# Mutating a nanobody against a Coriobacteriia cupin domain protein

The target, a cupin domain protein from Coriobacteriia: MGLRNLPTDVARTLTSLIDDAEPGRISSCSLTRLSDACQITLLSFAAGESVSDEEYPADTMYYLLEGCASITFAQEGRAPVPLAAGEVFLVPAGVRHAVEPAGAIKLLQLSL

The starting nanobody, numbered sequentially along its chain: QVQLVESGGGLVQAGGSLRLSCAASGFTVRDYMMAWFRRAPGKEREFVAAILPFSDRTFYTDSVKGRFTISRDHAKNTVSLQMNSLRPEDTAVYYCATYIPGTGDYYWGQGTRVTVSA

Structure prediction before any mutation:
Amino acid sequence: MGLRNLPTDVARTLTSLIDDAEPGRISSCSLTRLSDACQITLLSFAAGESVSDEEYPADTMYYLLEGCASITFAQEGRAPVPLAAGEVFLVPAGVRHAVEPAGAIKLLQLSL
Amino acid sequence: QVQLVESGGGLVQAGGSLRLSCAASGFTVRDYMMAWFRRAPGKEREFVAAILPFSDRTFYTDSVKGRFTISRDHAKNTVSLQMNSLRPEDTAVYYCATYIPGTGDYYWGQGTRVTVSA
Repeated sequence: MGLRNLPTDVARTLTSLIDDAEPGRISSCSLTRLSDACQITLLSFAAGESVSDEEYPADTMYYLLEGCASITFAQEGRAPVPLAAGEVFLVPAGVRHAVEPAGAIKLLQLSL
Repeated sequence: QVQLVESGGGLVQAGGSLRLSCAASGFTVRDYMMAWFRRAPGKEREFVAAILPFSDRTFYTDSVKGRFTISRDHAKNTVSLQMNSLRPEDTAVYYCATYIPGTGDYYWGQGTRVTVSA
């Protein structure tokens, strides 16, 4: 098991490792193999696009790299959690949620 | 400076309606999550409603769903809470709030009192 798609010669920002998503799309760049227990993915959301209703069997950390977003929850009564660049949020395993961009964003997603 | 000023509170009979307004200055309400919270006597502040930036999707606490509606007016730079079918348990001080990302803190208005009589 090993990390993929990371520089070994010159240090780079994470945001430089994934291009801005094209309008209407979400782009991804896996930093791990799909078969690995730990999944690390770079994601780029185009402005005004995609709301996903996600549920993972593993704890999932969102680290916002660029832009602003909210983490929203399917269960009633729970306030959305705003997230800005440089901030992190943990969604525990089994909790249904969505990532709702407030414009174009880039984020790092870790599932362990 | 970020400021939030609530208005529209008052005394209303059960089953009645009231519209709260929150005037914002120092930022544009469209660009940030806007929320209403309330504090009933002897209780902690609780979430009531929120509206997301950009998408305008709305979220409500269970006890108000179907009765309360949050909305924003970009031209007036305000957010509103339409409260219908009011109940005595809705009696509280209502606060407008926003979280401006990167500040580490919520901004709060001073609140507007709503009293619902039986």

All structures and changes in binding described here were predictions, not measurements.

1. The first mutant changed the nanobody's phenylalanine 59 to leucine and proline 101 to leucine. Phe59, in CDR2, had packed against target Thr72 and Pro80, and Pro101, in CDR3, against target Cys68 and Ala84. Computed binding was about the same, so the starting design remained the reference. The pose shifted, putting Leu59 on target Thr72 and Glu100, and Leu101 on target Pro82 and Ala84. New packing may have offset what was lost.

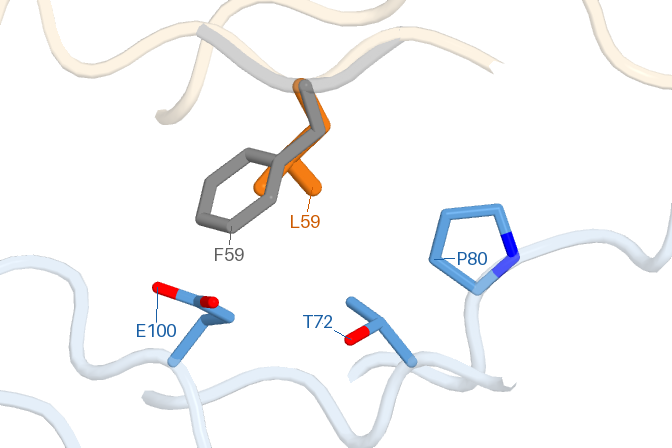
Phenylalanine 59 to leucine near target Thr72, Pro80 and Glu100, with the old binder laid onto the new pose (old side chain gray, new orange, target blue). Only one of the repeated predictions is pictured each time, with dashes for its possible hydrogen bonds; a bond that most other predictions lack is treated as absent in the text.

2. Next came valine 29 to leucine (CDR1), serine 55 to asparagine (CDR2) and threonine 103 to arginine (CDR3). Only Ser55 had reached the target, grazing its Glu100. Computed binding held roughly steady. Asn55 grazed the same residue and the other two made no lasting contact, which probably explains the tolerance.

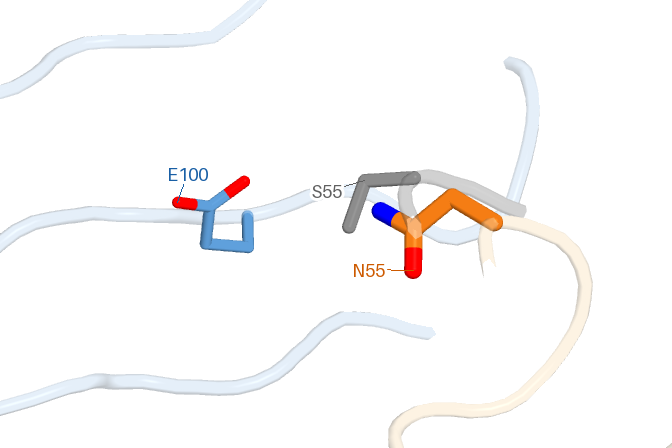
Serine 55 to asparagine beside target Glu100.

3. This mutant combined phenylalanine 59 to glycine with tyrosine 99 to histidine. Phe59 had covered target Thr72 and Pro80, while Tyr99, in CDR3, had rested on target Pro82 and hydrogen-bonded to Glu87. Computed binding went down sharply, and no reliable pose emerged. Removing one ring and shrinking another plausibly cost too much packing.

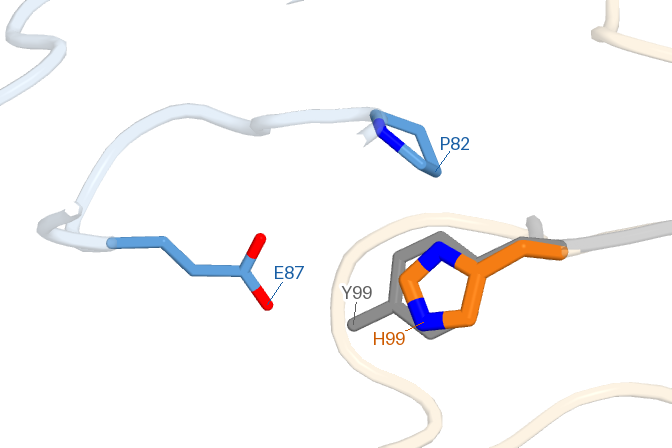
Tyrosine 99 to histidine, laid onto the earlier pose, with target Pro82 and Glu87.

4. The mutations were methionine 33 to leucine, proline 53 to glycine and tyrosine 99 to phenylalanine. On the target, Met33 (CDR1) had touched Pro80 and Pro82, Pro53 (CDR2) had touched Ala102, and Tyr99 had met Pro82 and Glu87. Computed binding went far down, leaving the placement uncertain. Possible causes were the missing tyrosine hydroxyl, a looser CDR2 or a poorly fitting branched leucine.

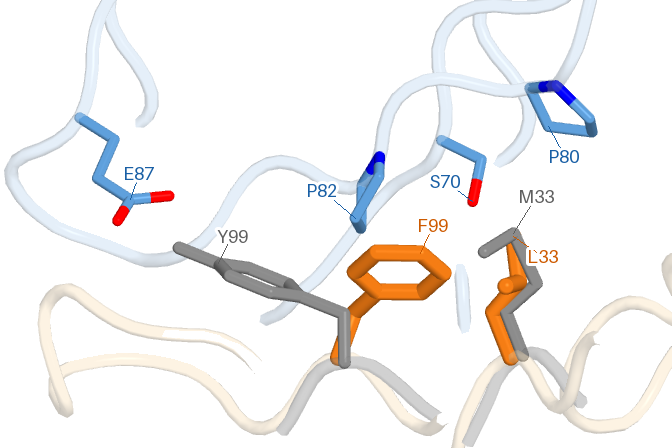
Tyrosine 99 to phenylalanine and methionine 33 to leucine, with target Pro80, Pro82 and Glu87.

5. Methionine 33 to phenylalanine came with arginine 57 to lysine and phenylalanine 59 to asparagine. Met33 and Phe59 had shared target Pro80, and Arg57, in CDR2, had formed a salt bridge with target Glu100. Computed binding dropped steeply, with no trustworthy complex. Extra bulk at 33 and polarity at 59 may have spoiled the nonpolar fit around the proline.

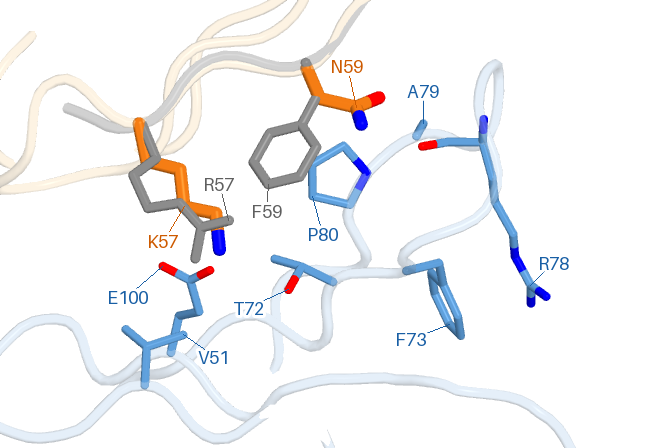
Arginine 57 to lysine and phenylalanine 59 to asparagine, laid onto the earlier pose, with target Thr72, Pro80 and Glu100.

6. Valine 29 to isoleucine was paired with phenylalanine 54 to arginine. Val29 had made no steady contact, while Phe54, in CDR2, had lain against target Ala47 and Gly48. Computed binding went up, and this mutant became the reference. Arg54 packed against target Ala102, while Ile29 stayed off the interface. Arginine may suit this rather acidic target, but no new salt bridge appeared and neither mutation was tested alone.

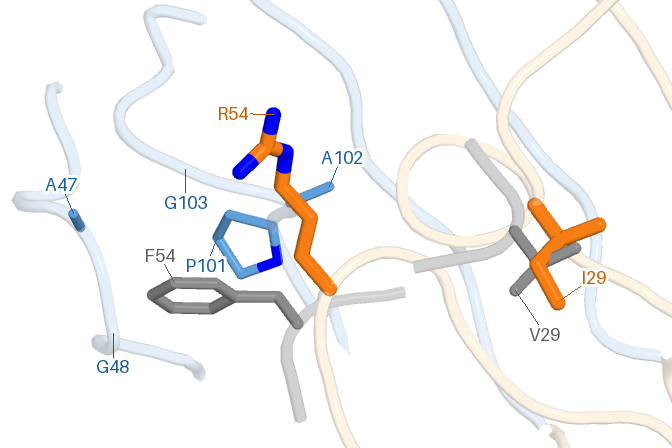
Phenylalanine 54 to arginine and valine 29 to isoleucine, with target Ala47, Gly48 and Ala102.

7. Proline 53 to valine and tyrosine 99 to tryptophan followed. Pro53 had contacted target Ala102, and Tyr99 target Pro82 and Glu87. Computed binding went down a long way, and the nanobody could not be placed with confidence. Tryptophan may have been too large, or CDR2 may have needed proline's rigidity.

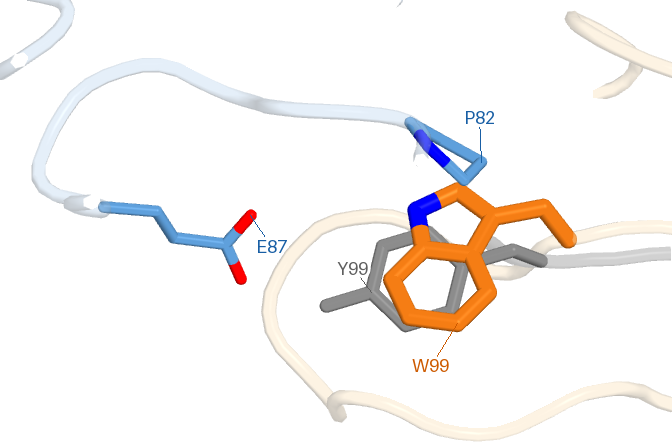
Tyrosine 99 to tryptophan near target Pro82 and Glu87.

8. Three CDR2 mutations came together: proline 53 to threonine, arginine 57 to aspartate and phenylalanine 59 to tyrosine. The old residues' target partners were, respectively, Ala102, Glu100 and the patch of Thr72, Ala74 and Pro80. Computed binding fell heavily, with no dependable pose. Aspartate could have repelled target Glu100, though either new hydroxyl might also have disturbed packing.

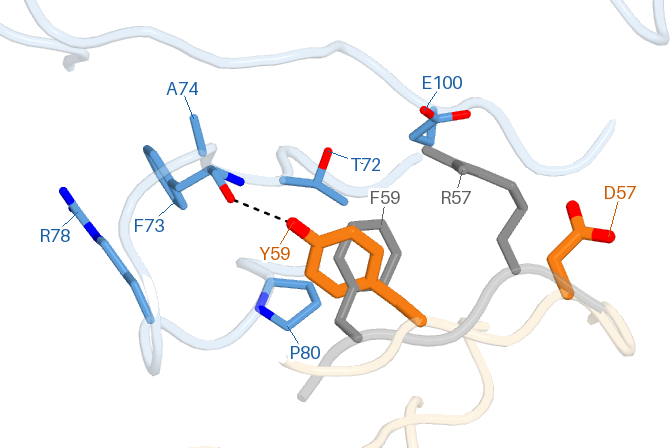
Phenylalanine 59 to tyrosine and arginine 57 to aspartate, with target Thr72, Ala74, Pro80 and Glu100.

9. Methionine 33 to glutamine and tyrosine 99 to leucine replaced two side chains that had shared target Pro82. Computed binding went down greatly, and the geometry was unresolved. Glutamine is probably a poorer partner for proline rings, and leucine could not keep the hydrogen bond to target Glu87.

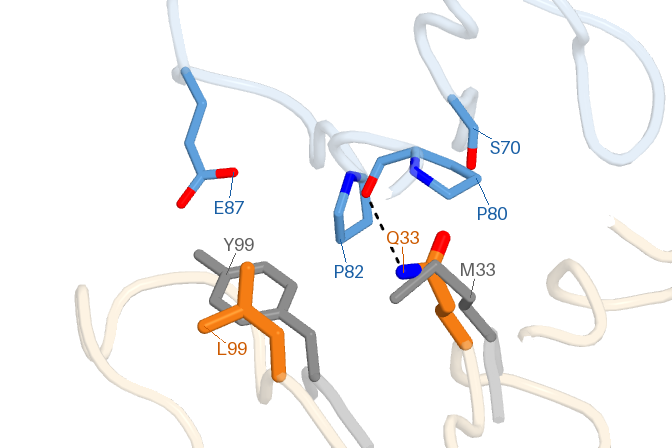
Methionine 33 to glutamine and tyrosine 99 to leucine, with target Pro80, Pro82 and Glu87.

10. This mutant carried tyrosine 32 to arginine in CDR1, plus isoleucine 100 to proline and threonine 103 to serine in CDR3. None of the old residues had steadily touched the target. Computed binding went down. The replacements made no steady contacts either, but nanobody Pro101 lost target Ala84, suggesting that a second consecutive proline reshaped CDR3.

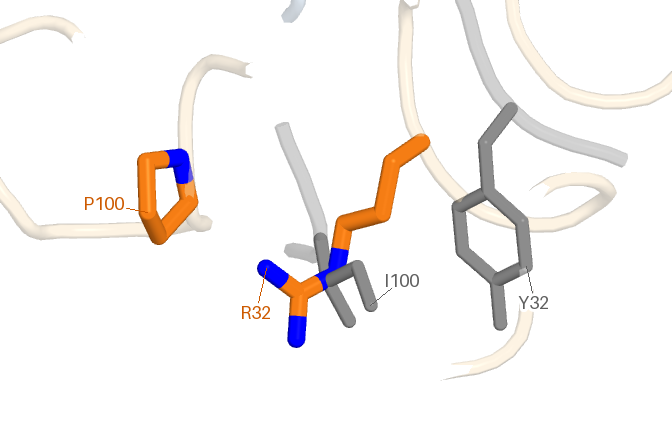
Tyrosine 32 to arginine and isoleucine 100 to proline, with no target residue near enough to draw.

11. Aspartate 31 to arginine accompanied tyrosine 32 to arginine and isoleucine 100 to proline, again at positions without lasting contacts. Computed binding declined. Arg31 brushed target Ala102 and nanobody Arg54 hydrogen-bonded to that residue's backbone, but framework Phe47 lost target Gly77 and Arg78. Nanobody Pro101 again left target Ala84, pointing to the mutations shared with mutant 10.

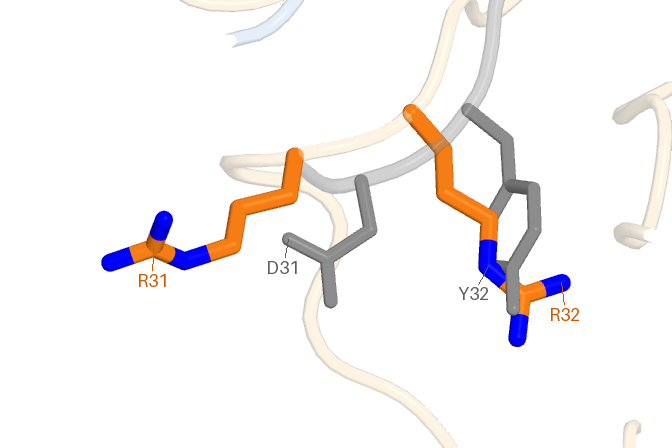
Aspartate 31 to arginine and tyrosine 32 to arginine, with no target residue in drawing range.

12. Next were phenylalanine 59 to lysine, tyrosine 99 to arginine and proline 101 to tyrosine, whose old target contacts included Pro80, Pro82 and Ala84, respectively. Computed binding went down severely, without a credible pose. Flexible charged chains were probably poor substitutes for rings lying against prolines.

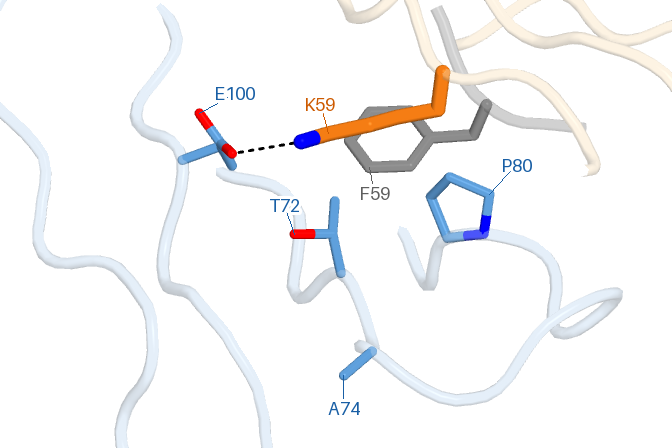
Phenylalanine 59 to lysine among target Thr72, Ala74, Pro80 and Glu100.

13. Tyrosine 32 to arginine, arginine 57 to asparagine and threonine 103 to arginine were combined. Only Arg57 had held the target steadily, through the salt bridge to its Glu100. Computed binding went up sharply, and all three mutations entered the reference. Asn57 only skimmed target Pro101, and neither new arginine made steady contact. In the framework, however, Phe37 gained target Ala79 and Phe47 formed a backbone-to-backbone hydrogen bond with target Gly77. Nanobody Tyr99 lost its hydrogen bond to target Glu87, and nanobody Glu46 approached the like-charged target Glu76. A shorter residue at 57 may have let the framework settle against this target loop, although added positive charge could also have helped.

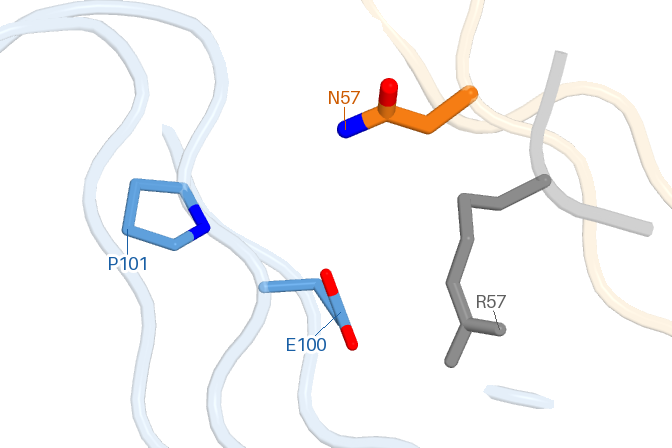
Arginine 57 to asparagine near target Glu100 and Pro101.

14. The mutations were arginine 30 to serine, serine 55 to asparagine and tyrosine 99 to arginine. Arg30, in CDR1, had no steady partner, while Ser55 now touched target Ala102 and Tyr99 target Pro82. Computed binding went far down, with no convincing arrangement. Losing the tyrosine ring seemed the likeliest cause, since Asn55 had been tolerated earlier.

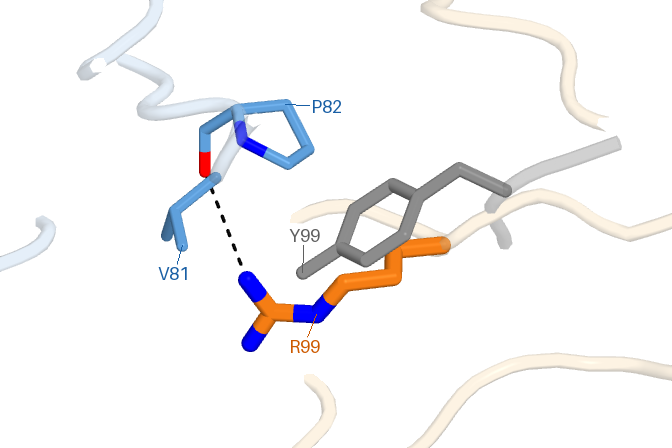
Tyrosine 99 to arginine beside target Val81 and Pro82.

15. CDR2 received leucine 52 to phenylalanine, arginine 54 to glycine and serine 55 to lysine. Leu52 had nestled among target Ser70, Pro80 and Glu100, with Arg54 on target Cys68 and Ser55 on target Ala102. A large drop in computed binding followed, and the pose was uncertain. Phenylalanine may have crowded the site while glycine removed a contact.

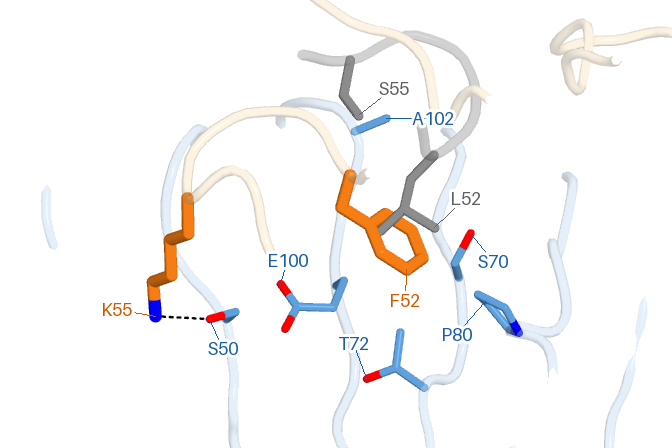
Leucine 52 to phenylalanine and serine 55 to lysine, with target Ser70, Pro80, Glu100 and Ala102.

16. Leucine 52 to threonine and tyrosine 99 to aspartate altered partners of target Pro80 and Pro82, respectively. Computed binding went down steeply, yielding no reliable complex. Both replacements are smaller and more polar, so they probably covered the prolines poorly.

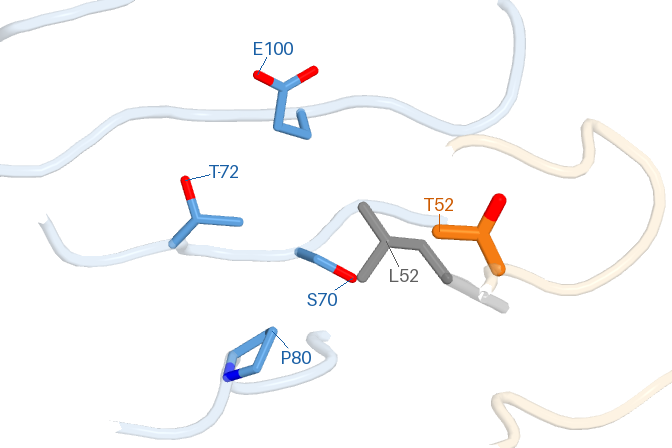
Leucine 52 to threonine, laid onto the earlier pose, with target Ser70, Pro80 and Glu100.

17. Leucine 52 to serine was joined by serine 55 to asparagine. Leu52 had touched target Ser70, Pro80 and Glu100, and Ser55 target Ala102. Computed binding fell a long way. Asn55 kept its predecessor's contact, but Ser52 held none, and nanobody Pro53 lost target Cys68 and Pro82. Despite extra packing by nanobody Phe59 and Tyr106, the missing leucine bulk probably undermined CDR2's fit.

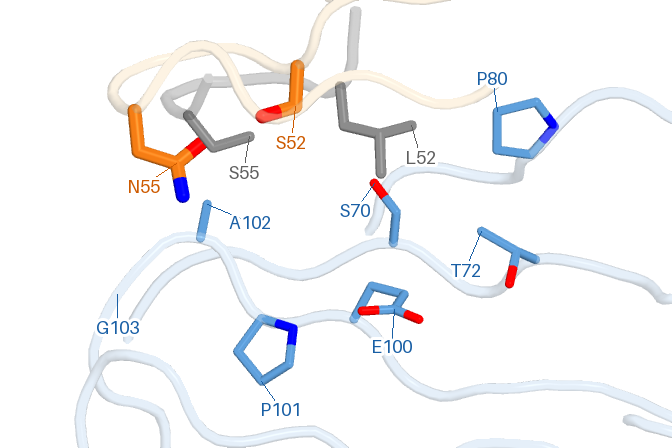
Leucine 52 to serine and serine 55 to asparagine, with target Ser70, Pro80, Glu100 and Ala102.

18. This mutant had proline 53 to glutamine, tyrosine 99 to tryptophan and glycine 102 to alanine. Pro53 had met target Cys68 and Pro82, Tyr99 had shared that proline, and Gly102, in CDR3, had grazed target Glu87. Computed binding went down sharply, and no placement was dependable. Three larger residues may have overfilled this region.

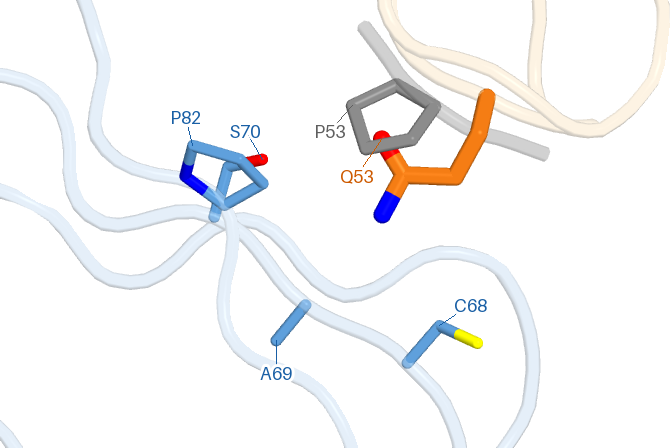
Proline 53 to glutamine near target Cys68, Ser70 and Pro82.

19. Arginine 54 to leucine came with phenylalanine 59 to glycine. Arg54 had leaned on target Cys68, and Phe59 on target Thr72 and Pro80. Computed binding dropped greatly, leaving the pose in doubt. As in mutant 3, glycine at 59 probably left a gap over the proline.

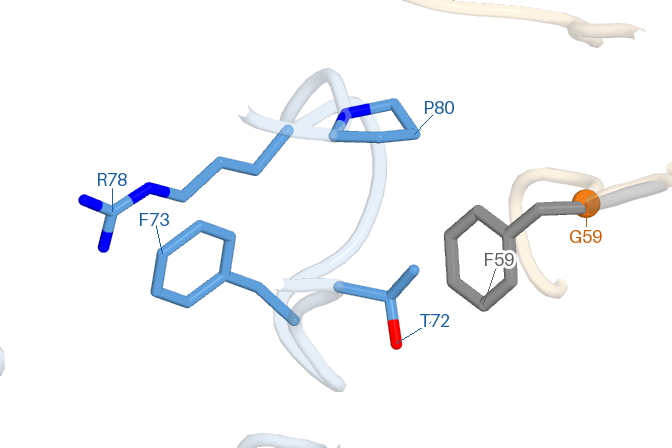
Phenylalanine 59 to glycine, laid onto the earlier pose, with target Thr72 and Pro80.

The best design was mutant 13, with computed binding far above the start and a confidently predicted interface. It carried valine 29 to isoleucine, tyrosine 32 to arginine, phenylalanine 54 to arginine, arginine 57 to asparagine and threonine 103 to arginine.

Its sequence: QVQLVESGGGLVQAGGSLRLSCAASGFTIRDRMMAWFRRAPGKEREFVAAILPRSDNTFYTDSVKGRFTISRDHAKNTVSLQMNSLRPEDTAVYYCATYIPGRGDYYWGQGTRVTVSA

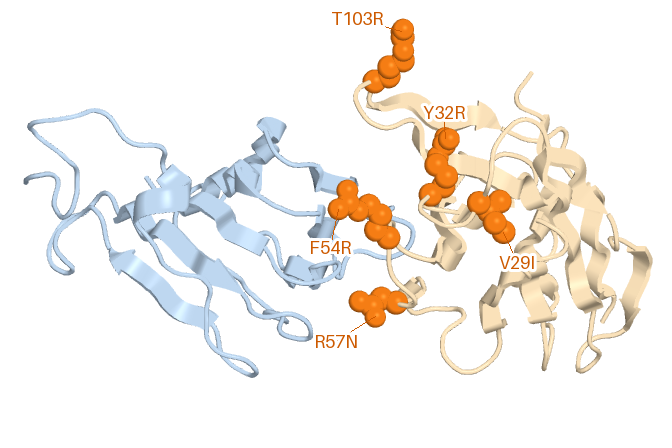
The final complex, with the target pale blue, the nanobody pale orange and side chains differing from the start as orange spheres.

The predictions favored close, largely nonpolar packing around target Pro80 and Pro82. The nanobody's Met33 spanned both, its Phe47, Leu52 and Phe59 covered the first, and its Pro53 and Tyr99 covered the second. They also favored framework contact with the target loop from Glu76 to Ala79, through packing by nanobody Phe37 and Phe47, backbone hydrogen bonds from Phe47 and Asp62, and hydrogen bonds from the small polar Thr61 and Ser63.

Predicted gains came from outside that core, in combinations that included arginine at nanobody position 54 and asparagine at 57, and the salt bridge to target Glu100 was dispensable. In the nanobody, the predictions argued against replacing Met33, Leu52, Pro53 or Tyr99, against glycine or polar residues at 59, where leucine was tolerated, and against proline at 100. Every mutant carried several mutations, so each single-position preference remains an inference.